# Side chains at the interface of a minibinder and a mycobacterial protein

The target was a limonene-1,2-epoxide hydrolase domain-containing protein from Mycobacteriaceae.

Target sequence: MGSSPASAKRRHSAIAGNECPGSGPATTATRIGFTLPQRPAATLAYAGKMTELTGTTVANTRTVEGFLNALQDADYEAADAALADDLVYENVGLPTIHGRARAMKLFRQMEGRAAFEVKIHRIAADGGAVLTERTDALIFGPLRLQFWVCGVFEVHNGRITLWRDYFDFFDMLKATARGLAALVVPSLKAAF

Starting binder sequence: NVFEDIFDFFYNQFALADDISEETKEKIKKLKKIAEKNKDSPGSPITYIILLILLFRIFYNSKR

A model of the two together, with the target as the first chain:
Amino acid sequence: MGSSPASAKRRHSAIAGNECPGSGPATTATRIGFTLPQRPAATLAYAGKMTELTGTTVANTRTVEGFLNALQDADYEAADAALADDLVYENVGLPTIHGRARAMKLFRQMEGRAAFEVKIHRIAADGGAVLTERTDALIFGPLRLQFWVCGVFEVHNGRITLWRDYFDFFDMLKATARGLAALVVPSLKAAF
Amino acid sequence: NVFEDIFDFFYNQFALADDISEETKEKIKKLKKIAEKNKDSPGSPITYIILLILLFRIFYNSKR
């Protein structure tokens, strides 16, 4: 009874909420087909540049996602490769760290001692700026500190030049209290 | 030691920064030395908590 591959594919496609066949009679494919042949050459050249810039912003979001996932996976070689030499790493309210080598020294100290987990709720690029809404977790053995964070990254030539995180002080106090309470009452432990 | 790992994480946030005065860095290094001397003592979790509080207090005072 292995006759369901087509049904599984259609199920995944229909559920994803992407460009479903029935939800967009003015789907991009139809509009693209009729629009392109009618454009002047100068307009097509401009559209080509806009497509290239849009591809760059998508690439920038993927660079940021890849960097955060590398830290989560404790893949410090991949994390290092994503950073520019002149990186600025900033947690608002704490001292700023300048330079890729210094920032990587900080991140590598976690190896074997702490873990980082991230859940990206929203990510968007505006040129070189990449904005994220996340829930992060810092994990020290049984202690899980989970908190909301918004961050901005700058990406230049495929490498991150800025990582600045904003978090609320009171939310950090609540996250710390919850993490400590969960050591005694395990059902309180935060999770994604 | 979870408490040592937490202290070292935050200590390095300050020690690797380049916008802190040399006076402040020396104060912070003294806290690290105290942490090393006491890491195996029975009261080390409380010691690390106190050192964390002092670490942030030293930094906050250095901004005034």

All structures and binding effects described here came from computed models of the complex, and none was measured.

## Helix 1 and the surface facing target L94 and P95

The first mutant carried I to L at position 6 and N to L at position 12, both in the binder's helix 1, and its affinity was predicted to hold steady. L6 lay against target F140, as isoleucine had. L12 gave up a hydrogen bond to target Q109 but added contact with target L106, perhaps an even trade. The starting sequence remained the working design, the base for the next mutant.

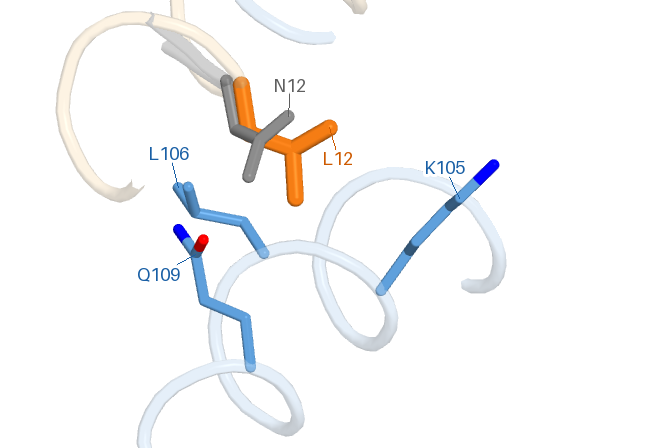
N to L at position 12, with the old side chain gray, the new one orange, and target K105, L106 and Q109 blue. In every panel, a dashed line is a polar contact in that particular model; the text goes by what most predictions agree on, which may be fewer bonds.

When F to Y at position 3, I to L at position 6 and F to Y at position 59 were introduced, predicted binding improved. Position 3, previously without a steady partner, grazed target L180 and L183, while L6 reached target L143 as well as F140. In helix 3, Y59 covered target L94 in addition to P95. Broader hydrophobic contact may explain the gain, though no single replacement could be credited. All three entered the working design.

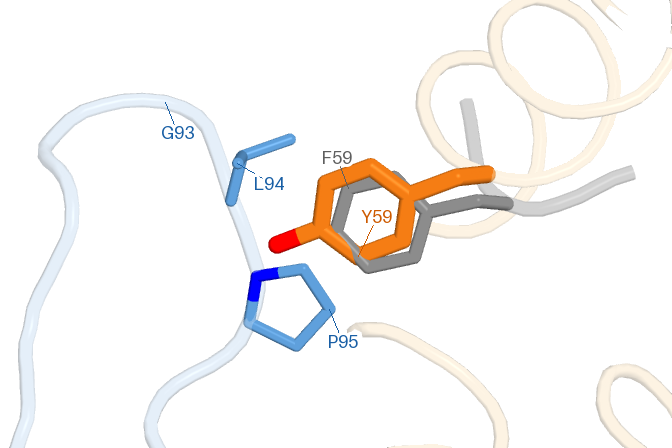
F to Y at position 59, beside target G93, L94 and P95.

Together, F to M at position 14, I to W at position 20 and Y to L at position 59 lowered predicted affinity sharply. M14, in helix 1, kept target P95 but lost L94, while W20 in the loop and L59 retained their partners. Hydrogen bonds from binder D19 and Y60 to the target backbone at T96 and G93 disappeared. Aromatic rings fit well against proline, so removing those at 14 and 59 may have loosened this patch. The mutant was set aside.

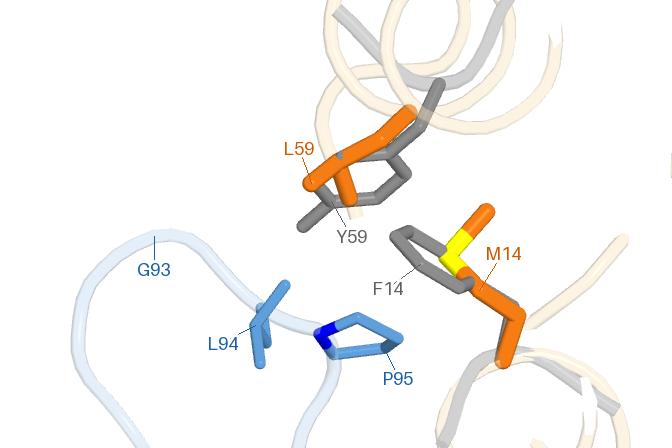
Y to L at position 59 and F to M at position 14, with target G93, L94 and P95.

For the mutant with D to N at position 5, L to F at position 6 and I to V at position 20, modelled binding was essentially unchanged. N5 exchanged a salt bridge to target R113 for hydrogen bonds, F6 extended to target L145, and V20 still met target P95. Each replacement preserved its site's polar or nonpolar character, which may be why the set was tolerated. None was kept.

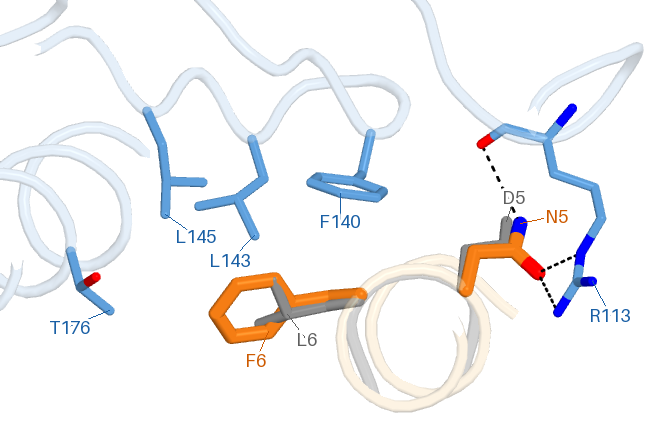
L to F at position 6 and D to N at position 5, near target R113, F140, L143 and L145.

With A to S at position 17 and P to D at position 45, affinity was expected to stay level. In the binder's loop, S17 remained against target P95 and gained a hydrogen bond to the backbone of target T96. Binder D19 lost its own bond there, so the changes may have cancelled. Position 45, in helix 3, had no lasting target contact either way. The working design stood.

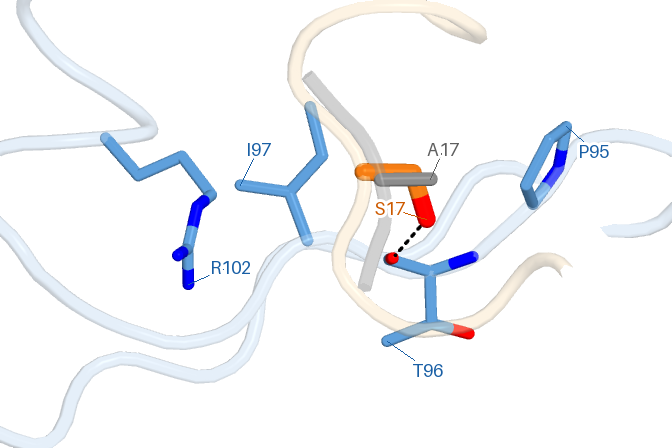
A to S at position 17, with target P95, T96, I97 and R102.

## Helix 1, the adjoining loop and their charged neighbours

Once F to L at position 14 and L to R at position 16 were introduced, computed binding weakened greatly. Like methionine before it, L14 touched target P95 but not L94. R16 kept its contacts with target K105 and L106 and hydrogen-bonded to target Q109, but brought a positive charge close to that lysine. The missing ring, charge repulsion or both could have been responsible, and neither replacement was retained.

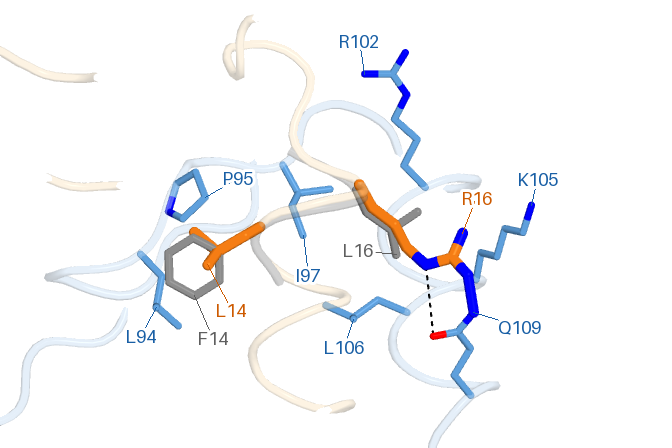
L to R at position 16 and F to L at position 14, with target L94, P95, K105, L106 and Q109.

Pairing D to G at position 5 with F to A at position 14 cut predicted affinity steeply. G5 lost the salt bridge to target R113, and A14 only brushed target P95, where phenylalanine had covered both L94 and P95. Binder L16 and Y60 also lost hydrogen bonds. Glycine tends to destabilize helices, so either replacement might have hurt, although losing F14 was now a recurring feature of large declines. Both were discarded.

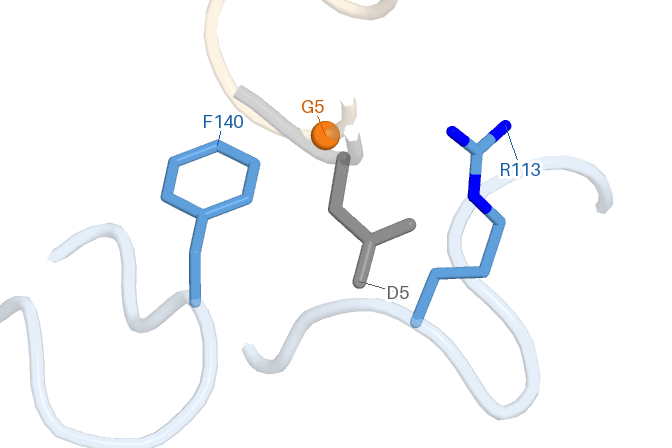
D to G at position 5, beside target R113 and F140.

For the mutant combining E to D at position 4, F to Y at position 9 and I to R at position 20, binding was predicted to deteriorate. D4 formed a salt bridge with target R113, which glutamate had only skimmed, and Y9 kept target M110, L138 and F140. R20, however, lost steady contact with target P95, and binder L16, D18 and D19 lost hydrogen bonds. A disturbed loop was a plausible cause, as was a tyrosine hydroxyl among nonpolar neighbours. The working design was unchanged.

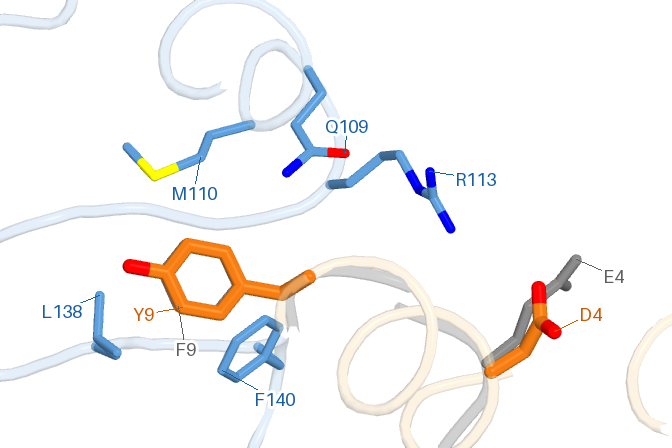
F to Y at position 9 and E to D at position 4, with target M110, R113, L138 and F140.

With the binder carrying E to G at position 4, I to E at position 20 and Y to E at position 59, modelled affinity fell a long way. Position 4 stayed at the fringe of target R113 and E20 still met target P95, but E59 lost target L94. Binder D19 and Y60 again lost their bonds to the target backbone. Carboxylates are costly to remove from water and probably suited this nonpolar patch poorly. Nothing was carried forward.

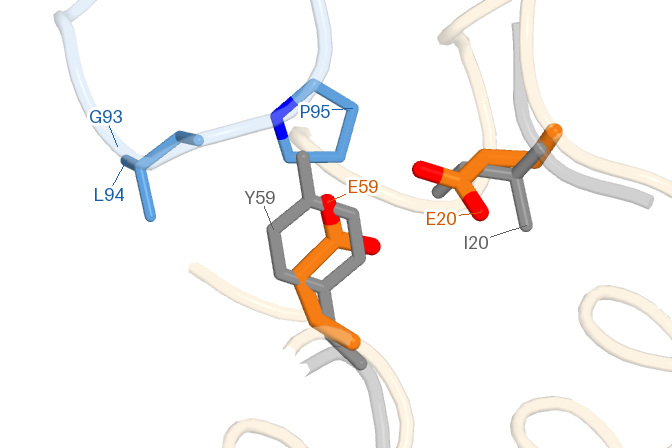
Y to E at position 59 and I to E at position 20, around target G93, L94 and P95.

When F to L at position 9 and D to V at position 19 were introduced, predicted binding weakened. The smaller L9 held target F140 but no longer reached M110 or L138. V19 rested against target P95, lacking aspartate's hydrogen bond to the T96 backbone, and neighbouring binder D18 parted from target H98. Both the helix and the loop lost contacts, so the cost could not be assigned to one. The pair was dropped.

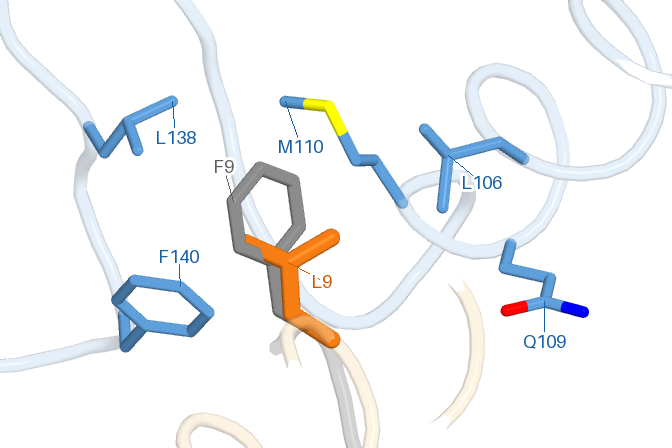
F to L at position 9, among target L106, M110, L138 and F140.

## The tip and middle of helix 1

Combining V to A at position 2 with P to D at position 45 left computed affinity about where it was. A2 retained target F140 but lost P142 and L143, while D45 again found no steady partner. The contacts at the helix tip seemed to matter little, though new ones from binder Y3 and F10 may have compensated. Neither replacement was adopted.

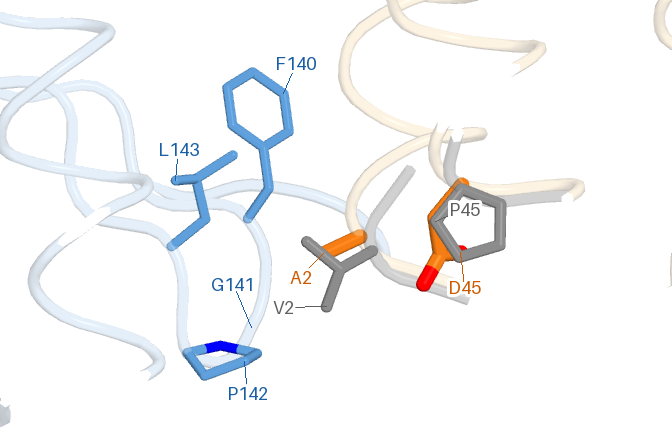
V to A at position 2 and P to D at position 45, with target F140, P142 and L143.

For the mutant with Q to Y at position 13 and P to D at position 45, binding was predicted to improve. Glutamine had leaned on target L106 alone. Tyrosine also met target L94, P95 and I97, and hydrogen-bonded to target N91 and the P95 backbone. Its ring and hydroxyl appeared well matched to a nonpolar site with polar partners in reach. D45 still made no steady contact and had appeared in neutral mutants, making Y13 the likelier cause. Both joined the working design.

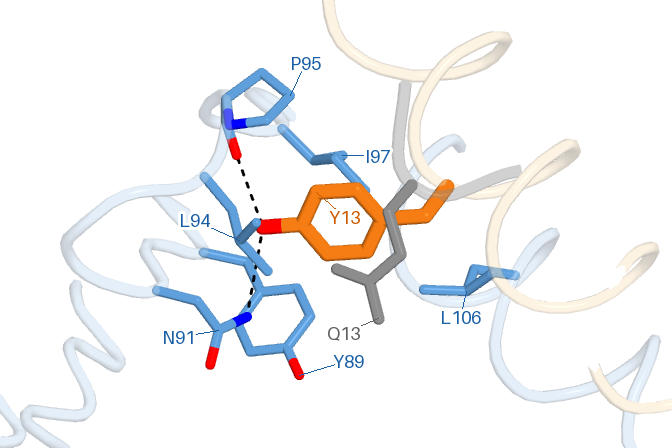
Q to Y at position 13, among target Y89, N91, L94, P95, I97 and L106.

Given V to L at position 2, L to E at position 16 and Y to F at position 59, the binder was expected to keep about the same affinity. L2 added target L183. E16 traded target L106 for I97 and formed a salt bridge with target K105, a gain perhaps offset by the cost of shedding water. F59 covered target L94 and P95 as tyrosine had, suggesting that the ring mattered more than the hydroxyl. The working design stayed as it was.

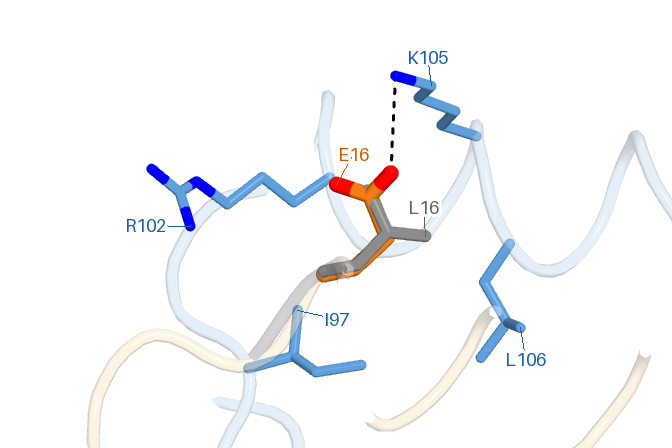
L to E at position 16, near target I97, R102, K105 and L106.

After V to A at position 2 and N to E at position 61 were introduced, modelled binding stayed much the same. A2 again gave up target P142 and L143 while keeping F140, and position 61 in helix 3 had no stable target contact before or after. This supported the view that position 2 was forgiving. The mutant was not kept.

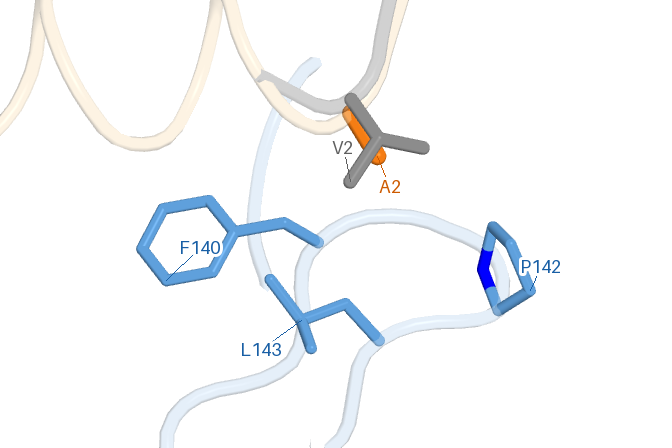
V to A at position 2, beside target F140, P142 and L143.

Restoring starting residues through L to I at position 6 and Y to Q at position 13 lowered predicted affinity greatly. I6 lost target L143, while Q13 kept only target L106 and made none of tyrosine's hydrogen bonds. Binder L16 and D18 lost backbone hydrogen bonds too. Since the first mutant had swapped isoleucine for leucine at position 6 with little net effect, losing Y13 probably mattered more. Neither reversal was retained.

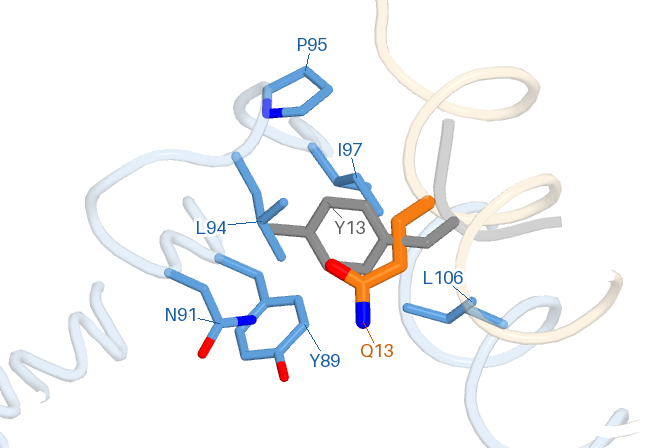
Y to Q at position 13, with target Y89, N91, L94, P95, I97 and L106.

## The whole interface

The best design carried F to Y at position 3, I to L at position 6, Q to Y at position 13, P to D at position 45 and F to Y at position 59. It was predicted to bind far better than the starting binder, and its interface was modelled with confidence.

Final binder sequence: NVYEDLFDFFYNYFALADDISEETKEKIKKLKKIAEKNKDSPGSDITYIILLILLFRIYYNSKR

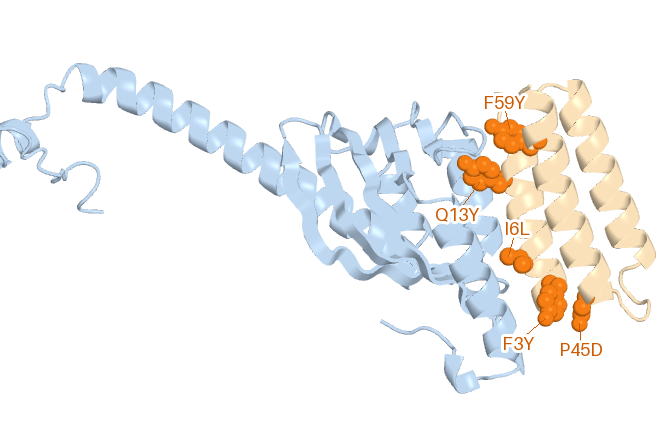
The final complex, with the target pale blue, the binder pale orange and side chains that differ from the start as orange spheres.

The predictions favored aromatic side chains around target L94 and P95: tyrosine at binder position 13, where it could also hydrogen-bond, phenylalanine at 14, and tyrosine or phenylalanine at 59. Around target F140, they favored phenylalanine at binder position 9 and a sizeable hydrophobic residue at 6. In the binder's loop, they favored keeping isoleucine or valine at 20, along with the hydrogen bonds from D18 and D19 to target H98 and T96. Binder D5 and D8 paired with target R113, although asparagine was tolerated at 5, and positions 2, 45 and 61 appeared permissive.

The choices to avoid, all inferred from mutants with several replacements, were nonaromatic residues at 14 or 59, leucine or tyrosine at 9, a return to glutamine at 13, and charged or very bulky residues at 20. Glycine in helix 1, valine at 19 and arginine at 16, beside target K105, also accompanied weaker predicted binding.